# A nanobody against a Thorarchaeota HTH domain-containing protein

The target was an HTH domain-containing protein from Candidatus Thorarchaeota.

Target sequence: MELDEIKTKTERELRYRRGRSRNYPRFKKLLAKYKEVGEPMSLEDVEKYMGVTHHTLRGYAKDLNMKMIIFTDEEGNRWLAFKEYPK

Starting nanobody, numbered sequentially along the chain: QVQLVESGGGVVQTGDSLMLSCTVSGHTSSVLTMGWFRQTPRKQREFVAAIYRAGSRTIYGNSVKGRFTVSRDNAKNMVYLRMNSLKPEDTAVYFCAVGLVAPYNVGSPSSYDYWGQGTQVTVSS

Predicted complex (target, then binder):
Amino acid sequence: MELDEIKTKTERELRYRRGRSRNYPRFKKLLAKYKEVGEPMSLEDVEKYMGVTHHTLRGYAKDLNMKMIIFTDEEGNRWLAFKEYPK
Amino acid sequence: QVQLVESGGGVVQTGDSLMLSCTVSGHTSSVLTMGWFRQTPRKQREFVAAIYRAGSRTIYGNSVKGRFTVSRDNAKNMVYLRMNSLKPEDTAVYFCAVGLVAPYNVGSPSSYDYWGQGTQVTVSS
């Protein structure tokens, strides 16, 4: 592995760690609000708020034992919901 | 892990009002959406009303808008359906349902995880 490739891998890992450190606590608060209010959330609004895509959000939800569900309405808007995994 | 018991059904006259109740027990902290559906022998379950957890947002089927009101009491784990100006066409078995998610499509039976056994409402002419 060339030095440039090693540096690039290290930079990606550090960026991931910094992103998760900032965003995982924010996601936990967002999930707590979702459970309190109990309404679906706009996927676009959540991605904008969190600064990450739904792929990262799904990973956070899985770590919290929550299943992320995406609904698509007739206009093509996407909505997020979350469910605890079955016991 | 969630159980539902409907009550308040019966036989009433056209124009009467009736209030249905649904008692939710078990793992109630995971319940986000509560809904009411109804069914006659010849038709699929028809969406009647739904309410999200906070209680501020309600959704109604077109055939009952303006006549029915859904509400919930989270402290008592109860959901209610007040039915006003009842018509013979409202005759059905009414089911309470709960979802462990807050779905966009509250009108779909597949969005709900637990169902009650139903209570009969019969509206006489």

All structures and binding outcomes here are computational predictions, not measurements.

## 1. A102F

The binder's A102, in CDR3, lay against the target's Y34, G38 and E39, its backbone hydrogen-bonded to Y34. Against the target, the A102F form was predicted to perform worse than the starting design, which was retained. No reliable pose emerged. An alanine this close to the target probably left too little room for a phenyl ring.

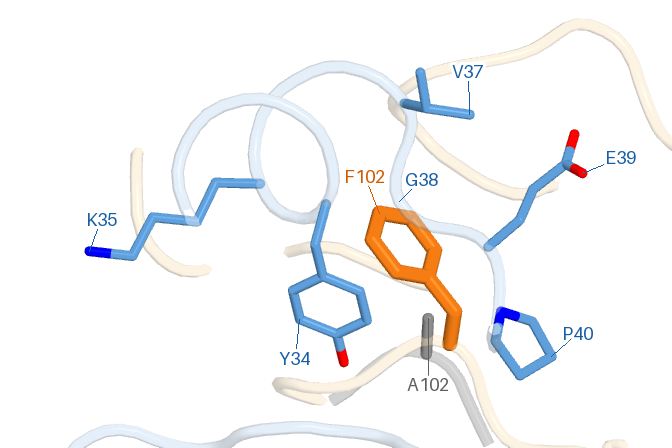
A102F overlaid on the earlier pose near the target's Y34, G38 and E39, with the old side chain gray, the new one orange and target residues blue. Each close-up shows one of several predicted models, with close polar atoms joined by dashes; the description keeps to bonds found in a majority of the models.

## 2. Y104R

Further along CDR3, Y104 rested on the target's strand residues F71, D73 and W79. If Y104R went ahead, the starting design was expected to remain by far the better binder, so the change was dropped. The complex could not be modelled with confidence. Arginine might have paired with D73, but its charged tip probably suited the aromatic surface of F71 and W79 poorly.

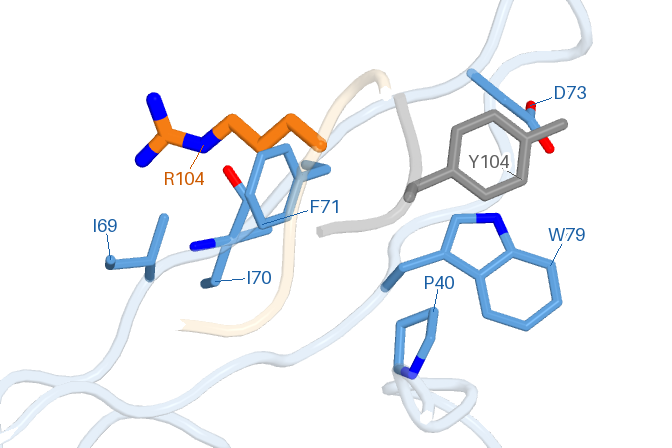
Y104R overlaid on the earlier pose, beside the target's F71, D73 and W79.

## 3. R53E/Y104D

R53, in CDR2, grazed the target from K35 to G38, while Y104 covered the target's F71, D73 and W79. With R53E/Y104D included, the binder was predicted to fall far short of the starting design, and neither change was kept. The pose was uncertain. Aspartate would bring a negative charge near the target's D73, and glutamate another near its E36, so either change could have been responsible.

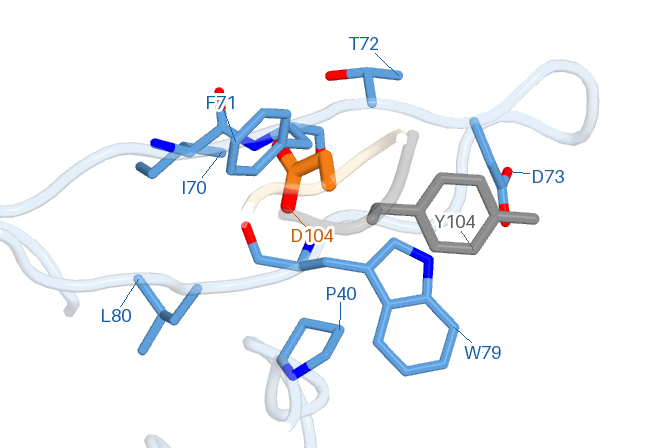
Y104D overlaid on the earlier pose, near the target's F71, D73 and W79.

## 4. L100R

The CDR3 residue L100 packed against the target's K83. Should L100R be made, recognition was predicted to deteriorate, and the starting design stayed in place. No dependable pose was found. A positive charge beside the target's lysine was a plausible cause.

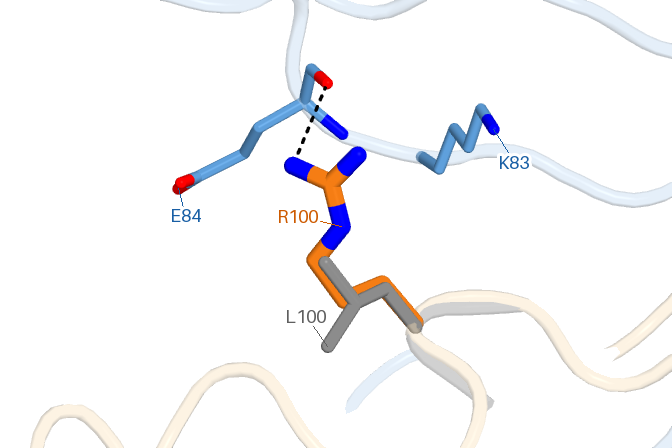
L100R with the target's K83 and E84.

## 5. L32Y/L100T

L32, in CDR1, touched the target's helical residue Y34, and L100 touched its K83. Against the target, the L32Y/L100T form was predicted to perform better than the starting design, and it became the best design so far.

The binder's Y32 now spanned the target's Y34, K35 and G38, whereas T100 only brushed F82 and K83. The broader reach of the ring along the end of the helix was a likely benefit, although the two changes were not tested separately.

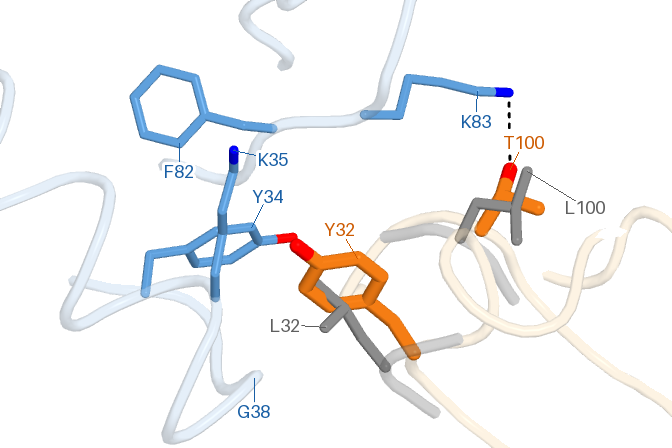
L32Y/L100T with the target's Y34, K35, G38, F82 and K83.

## 6. Y32I/Y104K

The binder's Y32 lay across the target's Y34, K35 and G38, and its Y104 across F71, D73 and W79. If Y32I/Y104K went ahead, the best design so far would remain much the stronger predicted binder, so both tyrosines stayed. The variant had no trustworthy pose. Isoleucine offered less reach and lysine put a charge on a largely aromatic patch; either might explain the loss.

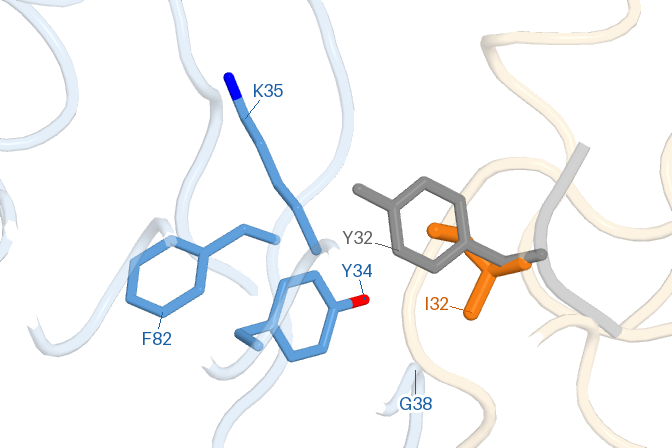
Y32I overlaid on the earlier pose, near the target's Y34, K35 and G38.

## 7. T100N/Y104I

In CDR3, T100 skimmed the target's F82 and K83, while Y104 still sat on F71, D73 and W79. As long as T100N/Y104I was included, the binder was expected to outbind the best design so far, and both changes were carried forward.

N100 remained at the margin. I104 kept the tyrosine's partners and also reached the target's P40, suggesting that a compact hydrophobic side chain served this patch well without a ring. The gain could be credited only to the pair.

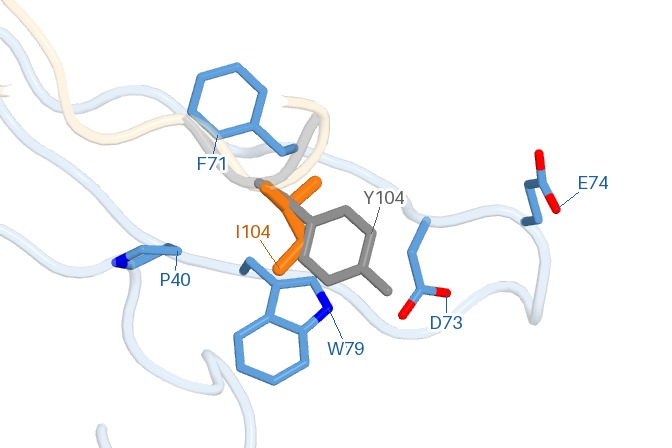
Y104I with the target's P40, F71, D73 and W79.

## 8. R57S/I104T

R57, in CDR2, packed against the target's loop residue E39 and at this stage formed a salt bridge with it. I104 touched the target's P40, F71, D73 and W79. Should R57S/I104T be made, recognition was predicted to weaken, and the variant was set aside.

S57 still touched the target's E39, with a hydrogen bond replacing the salt bridge, and T104 lost contact with D73. Both the missing charge pair and the smaller, more polar residue at 104 may have contributed.

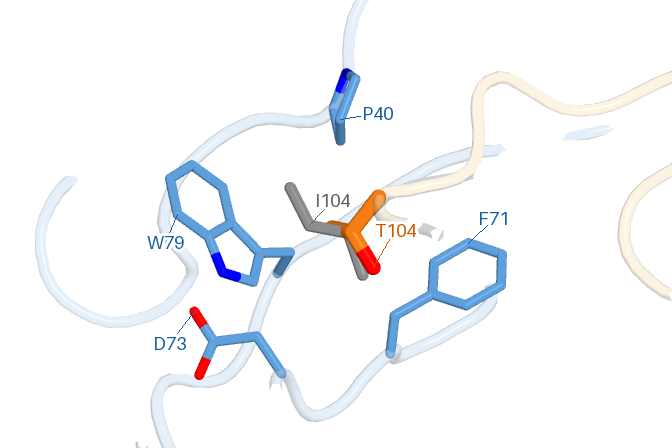
I104T with the target's P40, F71, D73 and W79.

## 9. S56R

S56, in CDR2, made only glancing contact with the target's E39. Against the target, the S56R form was predicted to outperform the best design so far, and it took that design's place.

R56 packed against the target's V37 and E39 and formed a salt bridge with E39, although the binder's I104 lost its contact with P40. Arginine probably suited the site twice over, with a long stem to lie along the valine and a positive tip to meet the carboxylate.

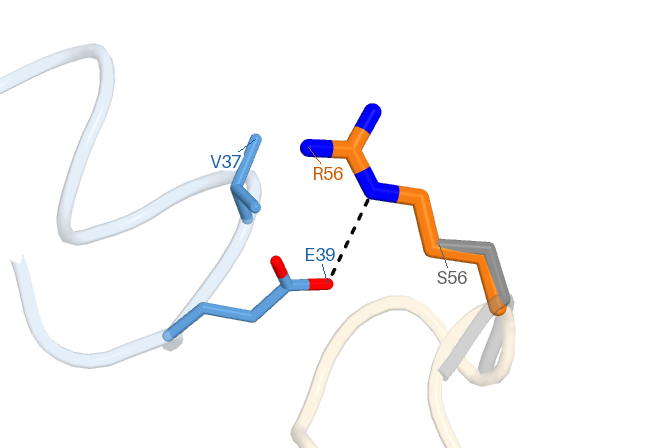
S56R with the target's V37 and E39.

## 10. R53Q/V101Y

The binder's R53 now hydrogen-bonded to the backbone of the target's K35, and V101, in CDR3, sat on the target's I69, F71 and A81. If R53Q/V101Y went ahead, the best design so far was expected to remain the better binder, so neither change was adopted.

Q53 touched the target's G38 but lacked the hydrogen bond, and Y101 exchanged A81 for K83. CDR1 was also affected: Y32 lost its contacts, while V31 met the target's Y34 and K35, and S30 hydrogen-bonded to its E84. These new contacts apparently did not make up for those lost.

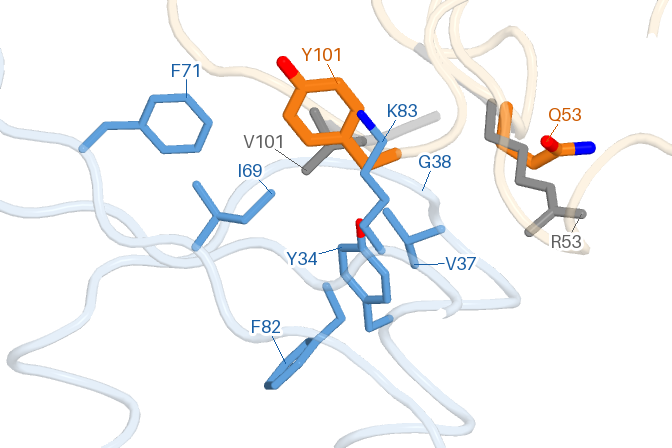
R53Q/V101Y with the target's Y34, G38, I69, F71 and K83.

## 11. Y32K/A102S

The binder's Y32 and A102 both touched the target's Y34 and G38, with Y32 also reaching K35 and A102 reaching E39. With Y32K/A102S included, the binder was predicted to underperform the best design so far by a wide margin, and the pair was discarded. No convincing pose was obtained. Lysine would place a like charge near the target's K35, and serine a hydroxyl in a close-fitting site, but their effects could not be separated.

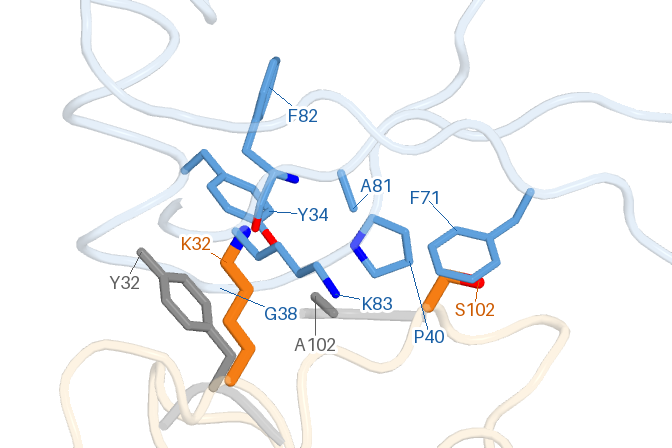
Y32K/A102S overlaid on the earlier pose, near the target's Y34, G38 and P40.

## 12. R57F

With R56 now making the salt bridge, the binder's R57 simply packed against the target's E39. Should R57F be made, recognition was expected to deteriorate sharply, so arginine stayed. The model could not place the binder with confidence. That modest contact alone did not explain so large a loss, though a positive charge near the glutamate may have mattered even without a direct bridge.

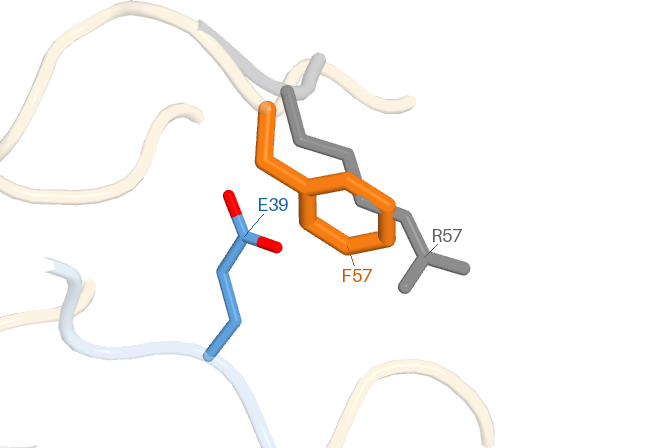
R57F overlaid on the earlier pose, beside the target's E39.

## 13. R56F

The binder's R56 lay along the target's V37 and paired with its E39. Against the target, the R56F form was predicted to perform far worse than the best design so far and was not kept. Its pose was unreliable. Phenylalanine could not form the salt bridge, but neither had the original serine, so a rigid, nonpolar ring beside the carboxylate probably carried a cost of its own.

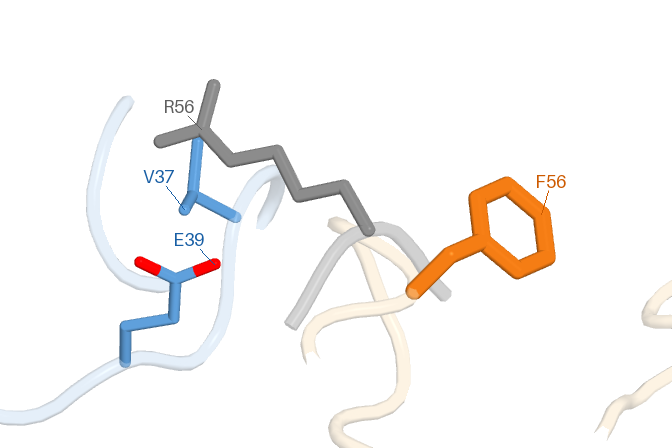
R56F overlaid on the earlier pose, beside the target's V37 and E39.

## 14. P103E/I104F

The CDR3 neighbours P103 and I104 both touched the target's F71, and I104 also met D73 and W79. If P103E/I104F went ahead, the best design so far would keep its predicted advantage, so both changes were dropped.

E103 still touched the target's F71, while F104 kept the isoleucine's partners and added T72. The contacts thus gave no clear reason for the decline. Replacing proline may have loosened the loop or put an acid in an unfavorable setting, but the phenylalanine could not be ruled out.

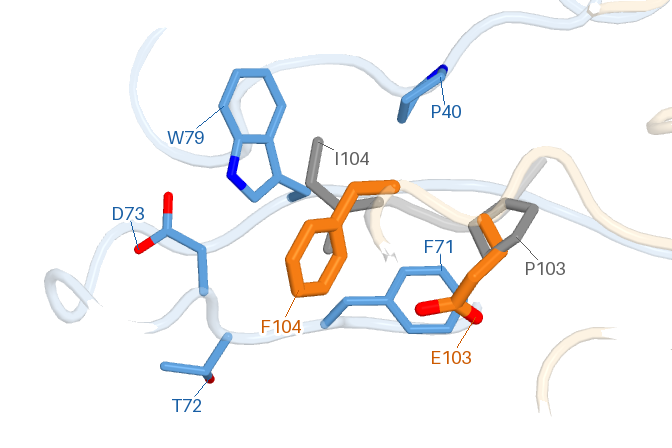
P103E/I104F with the target's F71, T72, D73 and W79.

## 15. H27Y/Y32I

In CDR1, H27 grazed the target's E84, and Y32 covered its Y34, K35 and G38. As long as H27Y/Y32I was included, the binder was expected to lag far behind the best design so far, which was retained.

Y27 made no consistent contact, and I32 reached only the target's G38. The binder's N100 and D113 engaged the target's K83, the latter through a salt bridge, but R57 left E39, and V101 left I69 and A81. Losing the ring at 32 may have unsettled the wider interface, although H27Y could have shared in the effect.

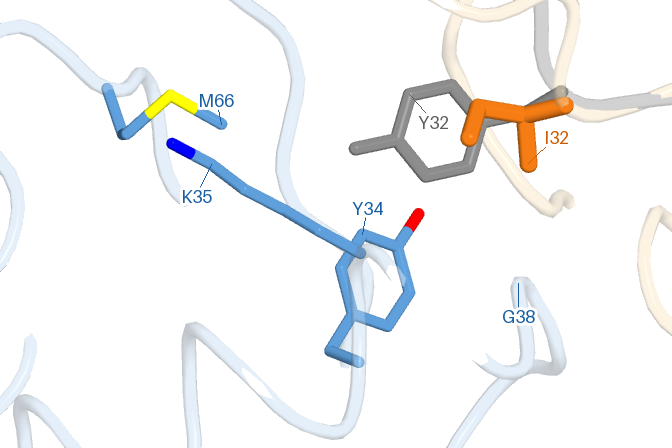
Y32I with the target's Y34, K35, G38 and M66.

## 16. R57Y

The binder's R57 still rested against the target's E39. Should R57Y be made, recognition was predicted to suffer greatly, and the change was not taken up. No credible pose resulted. Tyrosine could in principle donate a hydrogen bond to glutamate, yet it also fared badly where phenylalanine had, suggesting that this site preferred a flexible, positive side chain to a ring.

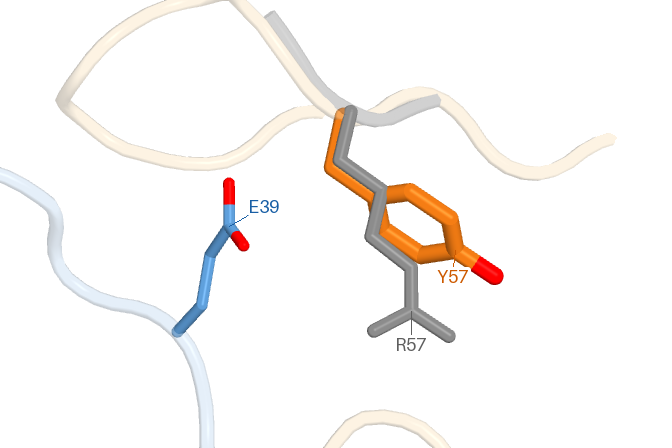
R57Y overlaid on the earlier pose, beside the target's E39.

## 17. P103W

The binder's P103 sat against the target's F71. Against the target, the P103W form was predicted to perform worse than the best design so far, so proline stayed.

W103 reached the target's I69 as well as F71, and the binder's V101 and I104 picked up K83 and P40, respectively. However, V101 lost the target's F71 and A81, and A102 lost its G38. The indole seemed to gain surface at its neighbours' expense, and proline may have been needed to hold the loop's shape.

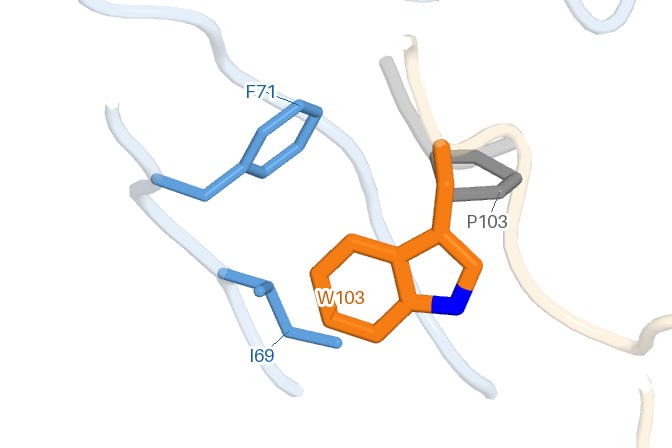
P103W with the target's I69 and F71.

## 18. Y32I/A102I

The binder's Y32 packed on the end of the target's helix, and A102 fitted against the target's Y34, G38 and E39, with its backbone bonded to Y34. If Y32I/A102I went ahead, the best design so far was expected to remain much the better binder, and the pair was dropped. The pose was again uncertain. Lost reach at 32 and crowding at 102 were both plausible causes, consistent with the earlier variants at these positions.

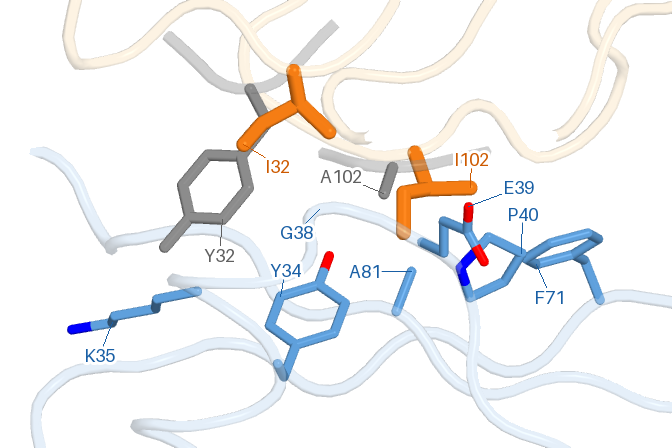
Y32I/A102I with the target's Y34, K35, G38, E39 and P40.

## 19. Y52N

Y52, in CDR2, lay over the target's E39 and P40. With Y52N included, the binder was predicted to fall well below the best design so far, and tyrosine was kept.

N52 touched and hydrogen-bonded to the target's E39 but no longer reached P40, which I104 now contacted. R56 lost its salt bridge, while V101 and P103 lost the target's I69 and F71, respectively. The ring probably helped seat both CDR2 and CDR3, a role that a small amide could not fill.

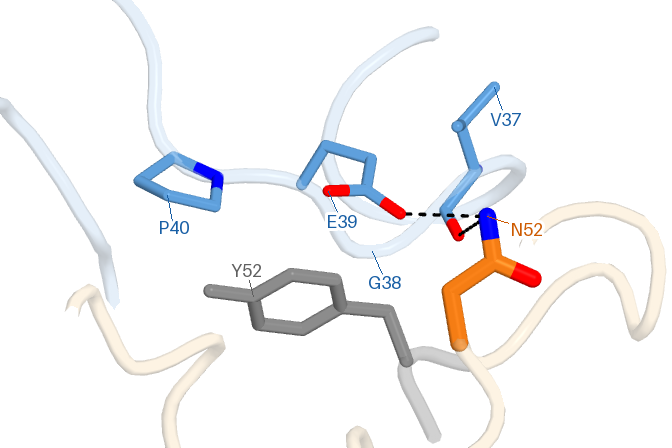
Y52N with the target's V37, G38, E39 and P40.

## The final design and what the target favors

The best design overall was variant 9, which differed from the start by L32Y/S56R/L100N/Y104I. Its interface was modelled with confidence, and its predicted binding was far better than that of the starting nanobody.

Final sequence: QVQLVESGGGVVQTGDSLMLSCTVSGHTSSVYTMGWFRQTPRKQREFVAAIYRAGRRTIYGNSVKGRFTVSRDNAKNMVYLRMNSLKPEDTAVYFCAVGNVAPINVGSPSSYDYWGQGTQVTVSS

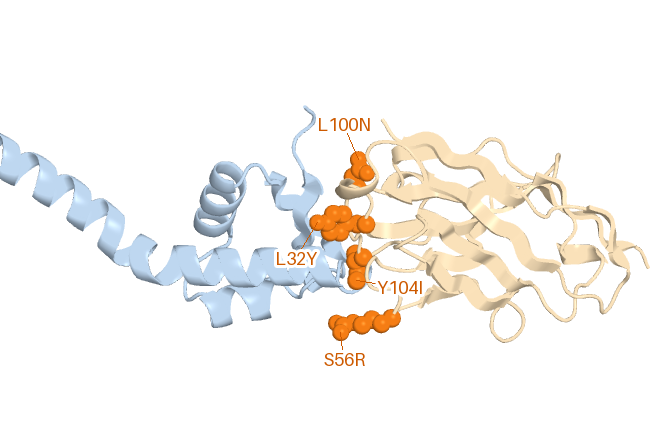
The final complex, with the target pale blue, the binder pale orange and the side chains that differ from the start as orange spheres.

Where the target's helix runs into its loop, from Y34 to P40, the predictions favored tyrosines at binder positions 32 and 52 and a small alanine at 102. Hydrogen bonds completed the fit, from the binder's R53 to the target's K35 backbone, from A54 to V37, and from A102 to Y34. Around the target's E39, they favored arginine at 56 for the salt bridge, with another beside it at 57.

On the target's strands, across I69, F71, W79 and A81, the predictions favored compact nonpolar residues: valine at binder position 101, proline at 103 and isoleucine at 104. Position 100, near the target's K83, was peripheral and accepted a neutral polar side chain.

The predictions argued against rings at binder positions 56 and 57, bulk at 102 and 103, arginine at 100, a charge at 104, and giving up either tyrosine. The preferences at 32, 53 and 101, and for isoleucine at 104, rested on paired changes and were correspondingly less certain.